The target was ADP-ribose diphosphatase from Actinomycetes. Its site consisted mostly of beta strands, with a broad nonpolar patch alongside polar and charged side chains.

Target sequence: MPNVTEESNLKWTLKSERPEPAGYLTVRCRTYVQPDGRESDWDILVGPRMVAVVALTEDGQGILVRQYRPGPGTVLAELPGGLVADGEEVAAGAARELLEETGYEAGSLQIVATTYLASFATHVRYAALARE

Starting minibinder, 77 residues: SEEEEKELVGLKDLLLAFLMSIALLVDDEDFEENAREVLRKIFKFFEDDSENIEEDVEEVMERFYEERRKRRKKLSQ

Here is the predicted structure of the unmutated complex.
Amino acid sequence: MPNVTEESNLKWTLKSERPEPAGYLTVRCRTYVQPDGRESDWDILVGPRMVAVVALTEDGQGILVRQYRPGPGTVLAELPGGLVADGEEVAAGAARELLEETGYEAGSLQIVATTYLASFATHVRYAALARE
Amino acid sequence: SEEEEKELVGLKDLLLAFLMSIALLVDDEDFEENAREVLRKIFKFFEDDSENIEEDVEEVMERFYEERRKRRKKLSQ
């Protein structure tokens, strides 16, 4: 039963949890001063540029990737994408992530949108369009 | 690989997934108009026939709000 085993092959098992992070996330406490002089402390996630790719195959089909996401704790169908390395052009990173995750090679690719990951995060997310 | 599995969908389903991926992380008063603008660019990029772009954009937007309504109703139960 290939469809049944495909979902079960994607799921991860939570083994343990501890308060000390592994160090993959960078968190900084920033103190801000509001226009009225009040101060507030914010834990800010500091991280790199990210990309997500809206890709169509030659025959007009869109490409999503199903993968387990440990935060939500479930398998999600998402746009291909990932982190853009320091010094890497965003378009190059988009093409690289698309190829690595899906095997699809973009013939053309352009960046069409930017957004932030969250109000407490420095990550900038780019959306790219790709076709053959 | 066992970590990822490719899924092929239609263009409008792809764009629905796109809108759903950004909606909760972008609290922008202009979200709706910004989303339409990006969808127009995407449809123009993938389709040569521009006569139907506004209809296609509105269909995706309608599906987006219907899906968000369903999820809000499910969470409130």
């Amino acid at each position: 039963m290939p469809n049944v085993t495909e979902e079960s092959n994607l799921k991860w098992t939570l083994k343990s949890e501890r308060p000390e992070p592994a160090g993959y996330l960078t968190v900084r406490c920033r103190t801000y001063v509001q226009p009225d002089g009040r101060e507030s402390d914010w834990d800010i996630l500091v991280g790199p540029r990210m990309v997500a790719v809206v890709a169509l195959t030659e025959d007009g089909q869109g490409i999503l990737v199903r993968q387990y996401r440990p935060g939500p704790g479930t398998v999600l169908a998402e746009l291909p994408g990932g982190l853009v390395a320091d010094g890497e052009e965003v378009a190059a990173g988009a093409a690289r992530e698309l190829l690595e995750e899906t095997g699809y090679e973009a013939g053309s690719l352009q960046i069409v949108a930017t957004t932030y990951l969250a109000s407490f995060a420095t990550h900038v997310r780019y959306a790219a369009l790709a076709r053959e | 690989s066992e970590e990822e599995e490719k899924e092929l969908v239609g263009l409008k389903d792809l764009l629905l997934a796109f809108l759903m991926s950004i909606a909760l992380l972008v609290d922008d008063e202009d979200f709706e108009e910004n989303a339409r603008e990006v969808l127009r660019k995407i449809f123009k990029f993938f389709e040569d026939d521009s006569e139907n772009i506004e209809e296609d954009v509105e269909e995706v937007m309608e599906r987006f709000y219907e899906e968000r309504r369903k999820r809000r109703k499910k969470l409130s139960q």

Every structure and outcome here was computed, so each effect on binding is a presumably sensible guess rather than a measurement.

A short binder strand paired with the backbone of target Gly62, Leu64 and Arg66, while the binder's first two helices covered nonpolar target residues, including Val54, Leu56 and Leu129. Each round made its swaps in the best binder so far, called the template.

Round 1 combined L11A and F45Y, and predicted binding was about unchanged. In the first helix, alanine lost the contact Leu11 had made with target Leu56. In the second, Tyr45 gave up some of the phenylalanine's packing but hydrogen-bonded to target Ser108. The starting design remained the template.

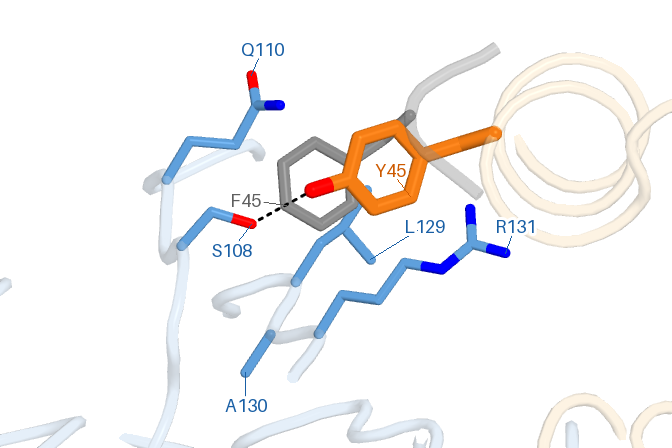
F45Y near target Ser108 and Leu129, with the old side chain gray, the new one orange and target residues blue. Dashes in these pictures mark polar contacts in a single prediction; the text goes by what most predictions agree on, which may be fewer bonds.

Round 2, with E7V and L14Y, was predicted to bind worse. Binder Glu7 had paired with target Leu64 from the strand, and Leu14 had rested against target Val54, Gly62 and Leu64 from the first helix. The variant could not be placed reliably, so no new contacts explained the loss, and it was dropped.

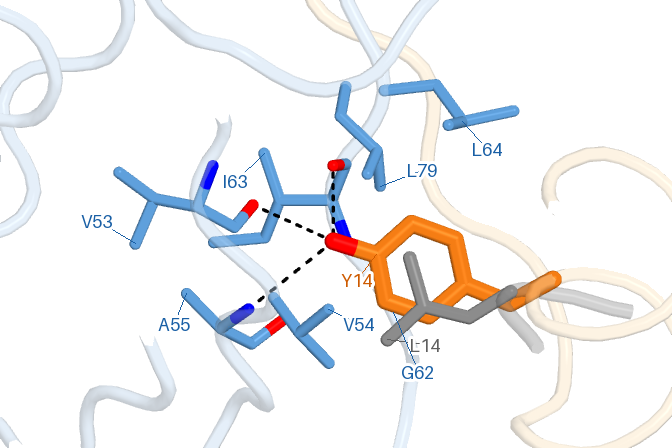
L14Y among target Val54, Gly62 and Leu64.

In round 3, L14H and L25F were predicted to be very harmful. Binder Leu25, in a loop, had touched target Leu117, but again the variant's position was uncertain. A polar histidine may have suited the greasy surroundings of binder position 14 poorly. Neither swap was kept.

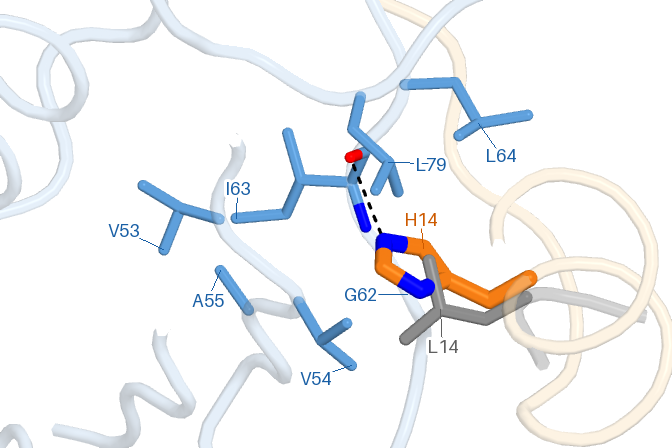
L14H beside target Val54, Leu64 and Leu79.

Round 4 brought E4V and I22F, and predicted binding was stronger. In the binder's opening loop, Val4 still touched target Val65 and Gln67 but removed a negative charge near target Glu101. In the first helix, Ile22 had only grazed target Arg125, whereas Phe22 spread across target Ala52, Thr115, Arg125, Tyr126 and Ala127. The broad ring plausibly covered a surface that isoleucine could not reach. This design became the template.

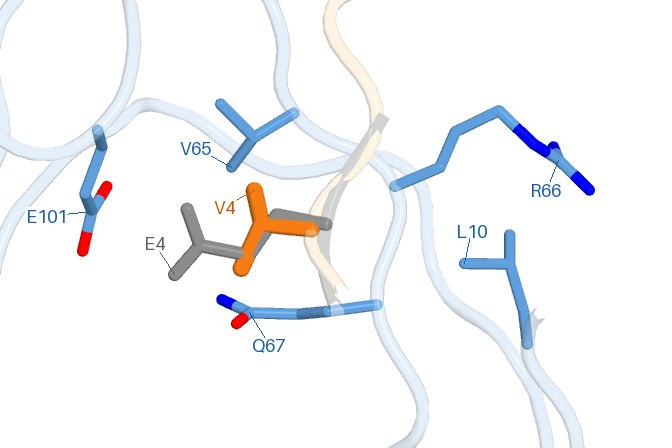
E4V near target Val65, Gln67 and Glu101.

Round 5's swaps, K6N, V9T, F22E and F45I, were predicted to destabilize the complex greatly. Binder Glu22 exchanged the ring's packing for a salt bridge with target Arg125, and binder Ile45 covered less than phenylalanine had. On the binder strand, Asn6 left target Ile63 for Thr102, while Thr9 kept valine's contacts. Lost aromatic packing was a likely cause, though no swap was isolated. The template stood.

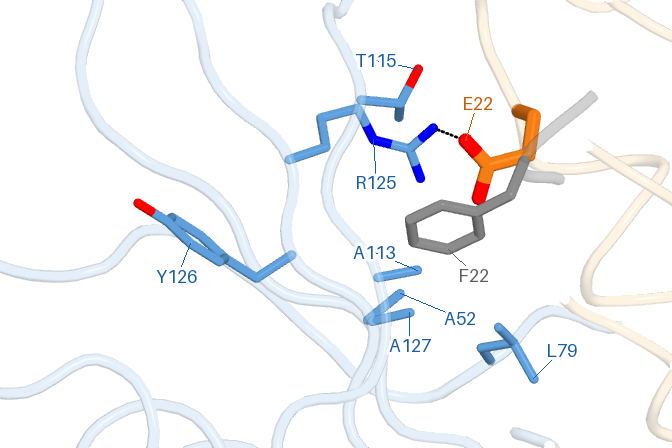
F22E with target Ala52, Thr115 and Arg125.

In round 6, V4E and F45Y were predicted to be harmless. Binder Glu4 returned its charge to the neighborhood of target Glu101, and the tyrosine again bonded to target Ser108. The template was retained. Unless these effects cancelled, Phe22 probably mattered more than Val4 in round 4.

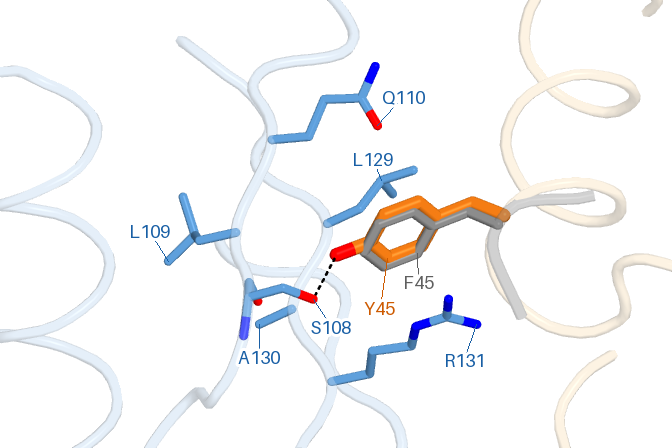
F45Y beside target Ser108, Gln110 and Arg131.

Round 7 paired L14V with F46W, and predicted binding was weaker. Binder Val14 still touched target Val54 and Gly62, while Trp46, in the second helix, added target Ala55 and Leu129. However, the binder strand lost packing against target Ile63 and Leu64. The altered side-chain sizes may have shifted the fit, and both swaps were discarded.

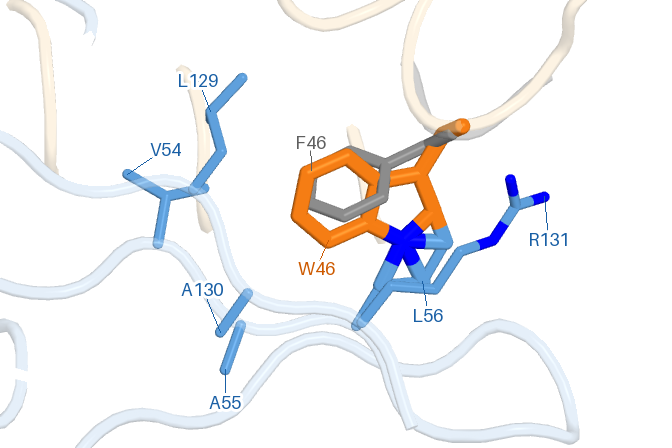
F46W among target Val54, Ala55, Leu56 and Leu129.

Round 8 tried V4S with F45Y and left predicted binding much the same. Binder Ser4 lost valine's packing against target Val65 and Gln67, while the tyrosine bonded to both the side chain and backbone of target Ser108. Neither difference appeared to matter much, so the template stayed.

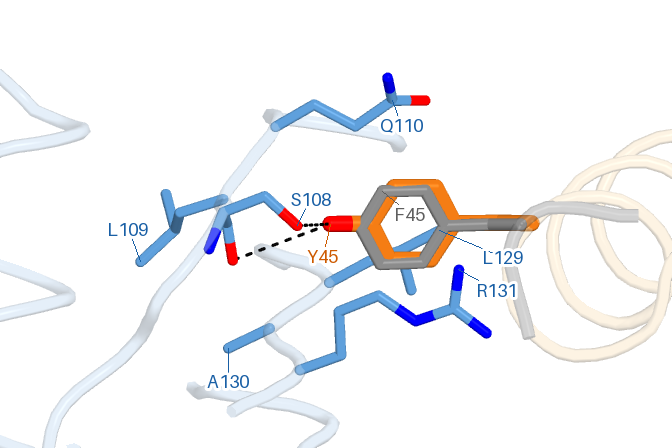
F45Y near target Ser108, Leu129 and Arg131.

Round 9 introduced E3V, E5L, D48E and N52H, together predicted to be harmless. Binder Val3 settled against target Leu10, and Leu5 preserved the backbone bond to target Arg66, which needs no particular side chain. Binder loop positions 48 and 52 had no lasting target contact before or after. Nothing was carried forward.

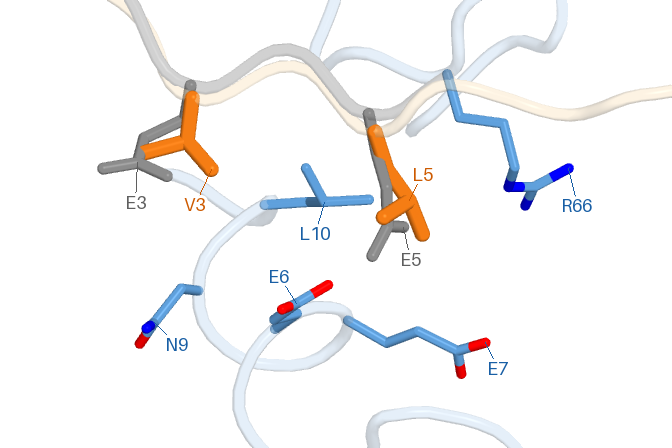
E5L and E3V near target Leu10 and Arg66.

With V4N and L14Y, round 10 was predicted to bind far worse. Binder Asn4 kept valine's contacts. Tyr14 touched more of the target than leucine had, bonding to the backbone of target Val53, Ala55 and Ile63, but binder Ala17, Phe18 and Phe46 each lost some earlier packing. The bulky ring may have pushed its neighbors out of place. The variant was set aside.

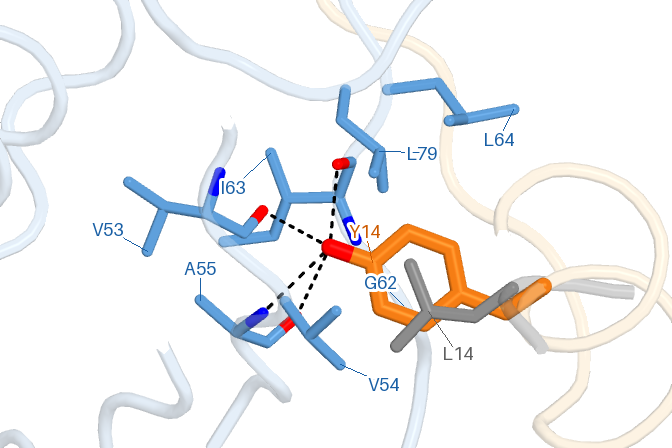
L14Y with target Val53, Ala55 and Ile63.

In round 11, V9A and F45Y were predicted to be very harmful. Binder Ala9 kept the backbone bond to target Gly62 but no longer packed against it, and binder Leu8 lost target Ile63. Tyr45 bonded to target Ser108 as in the earlier harmless variants, so shrinking Val9 was the likelier cause. The template was unchanged.

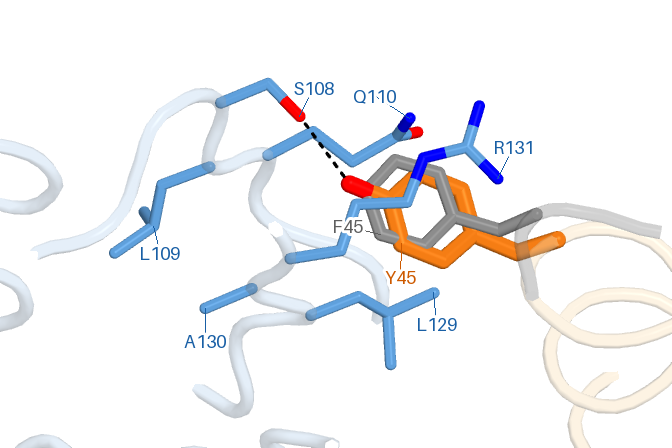
F45Y alongside target Ser108, Gln110 and Leu129.

Round 12 combined E3A, E7I, A17V and S21Q, which were predicted to stabilize the complex. Binder position 3 remained peripheral, and Ile7 kept the contacts with target Leu64 and Arg66 using a side chain that favors strands. In the first helix, Val17 extended beyond target Leu64 to Glu78 and Leu79. Binder Gln21 reached that pair too, trading serine's side-chain bond to target Arg125 for one to the backbone of target Leu79. Fuller coverage there may have helped, and all four swaps entered the template.

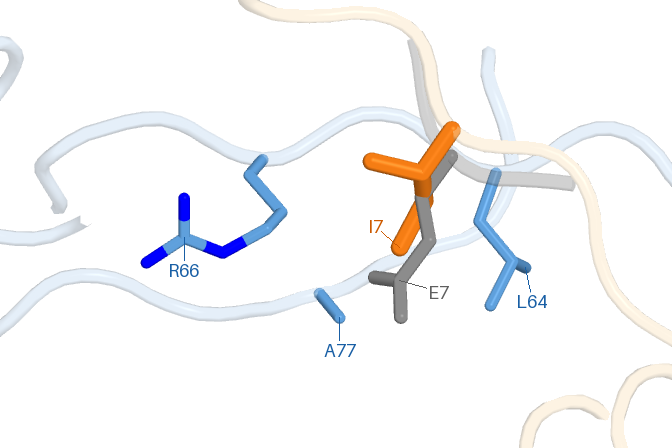
E7I beside target Leu64, Arg66 and Ala77.

Round 13 made L8F, L14F, Q21F and F46W, and predicted binding was far weaker. Binder Phe8 and Phe14 gained neighbors, but Phe21 lost glutamine's hydrogen bonds and Trp46 lost target Val54, Leu129 and Arg131. Binder Phe22 also parted from target Ala52 and Arg125. So many large rings probably crowded the interface, and none was kept.

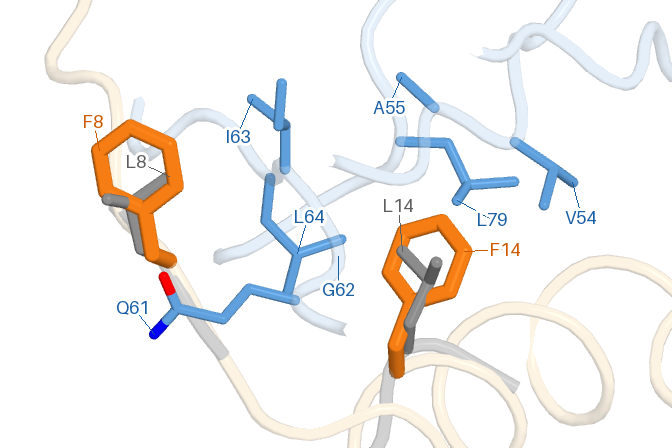
L14F and L8F among target Val54, Gln61, Ile63 and Leu64.

In round 14, L24Q and L25D were predicted to be helpful. Neither loop leucine held a lasting target contact in the template. Binder Gln24 now hydrogen-bonded to target Thr115 and the backbone of target Tyr116, while Asp25 stayed unengaged. The new bonds, or a loop better suited to water, could explain the gain. Both swaps joined the template.

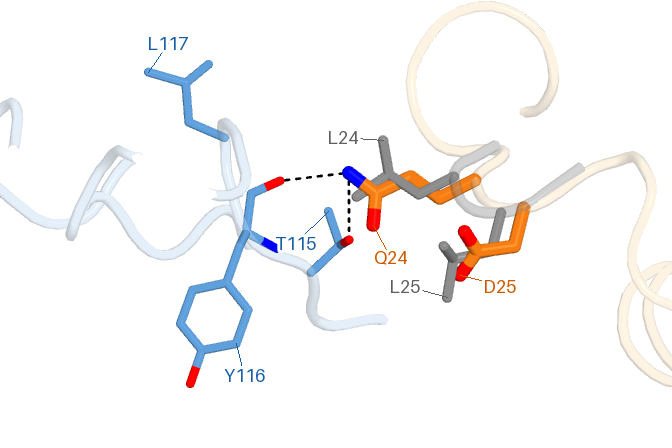
L24Q and L25D near target Thr115, Tyr116 and Leu117.

Round 15, with E5L and R72A, was predicted to bind about equally well. Replacing binder Glu5 removed both a salt bridge with target Arg66 and a like charge near target Glu6, perhaps an even trade. Position 72, in the binder's third helix, engaged the target in neither form. The template stood.

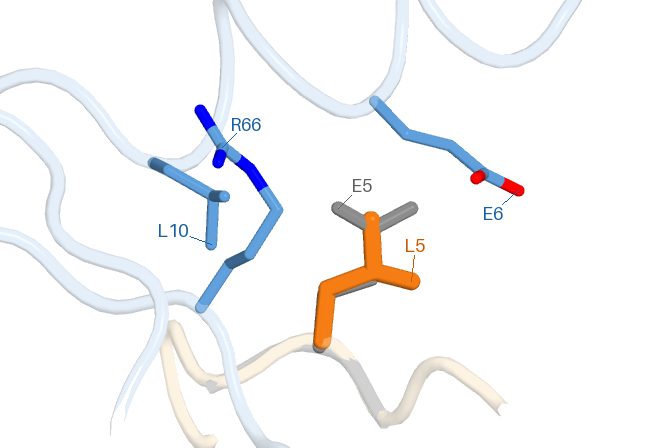
E5L with target Glu6, Leu10 and Arg66.

Round 16 paired K6E with G10S, and predicted binding hardly moved. Binder Glu6 still touched target Ile63 but exchanged lysine's hydrogen bond to target Thr102 for one to Tyr104, possibly of similar worth. In the adjoining binder loop, Ser10 only brushed target Gly62. Neither swap was adopted.

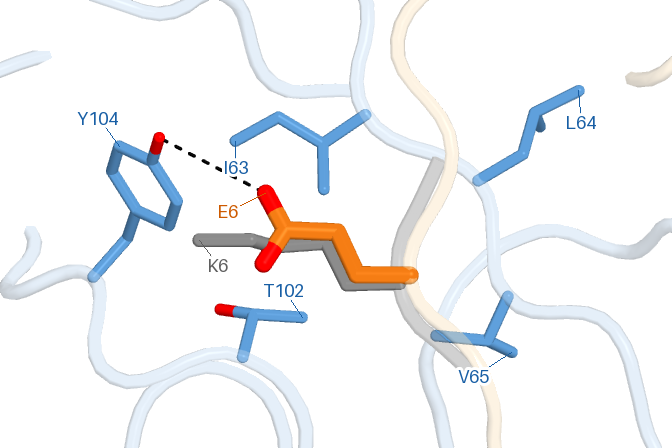
K6E near target Ile63, Thr102 and Tyr104.

The best design was therefore that of round 14, carrying E3A, E4V, E7I, A17V, S21Q, I22F, L24Q and L25D. It was predicted to bind far better than the start, with a confidently modelled interface.

Final sequence: SEAVEKILVGLKDLLLVFLMQFAQDVDDEDFEENAREVLRKIFKFFEDDSENIEEDVEEVMERFYEERRKRRKKLSQ

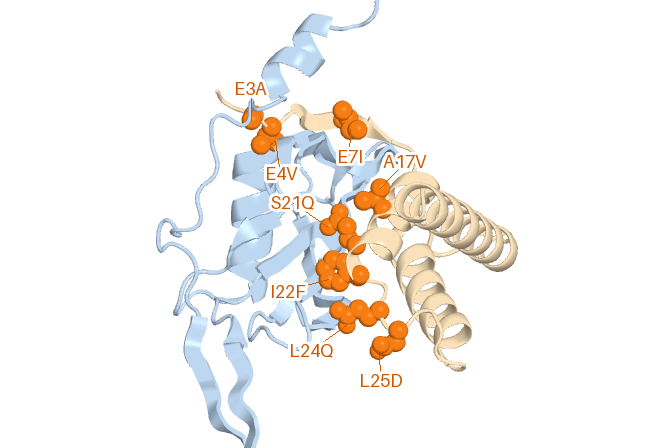
The final complex, with the target pale blue, the binder pale orange and side chains that differ from the start as orange spheres.

For this target, the predictions favored a binder strand paired through positions 5, 7 and 9, with valine at 9, beside a nonpolar helical face of Leu14, Val17, Phe18, Phe22, Ile42, Phe45 and Phe46. Binder position 22 appeared to want a ring, position 45 accepted phenylalanine or tyrosine, and glutamines at 21 and 24 supplied hydrogen bonds to the target backbone. Binder positions 3 to 6 tolerated varied side chains.

The predictions disfavored designs that replaced binder Leu14, shrank Val9, put a charge at 22 or enlarged Phe46 to tryptophan, although each of these swaps came with others. Above all, they favored side chains that added contact without displacing their neighbors.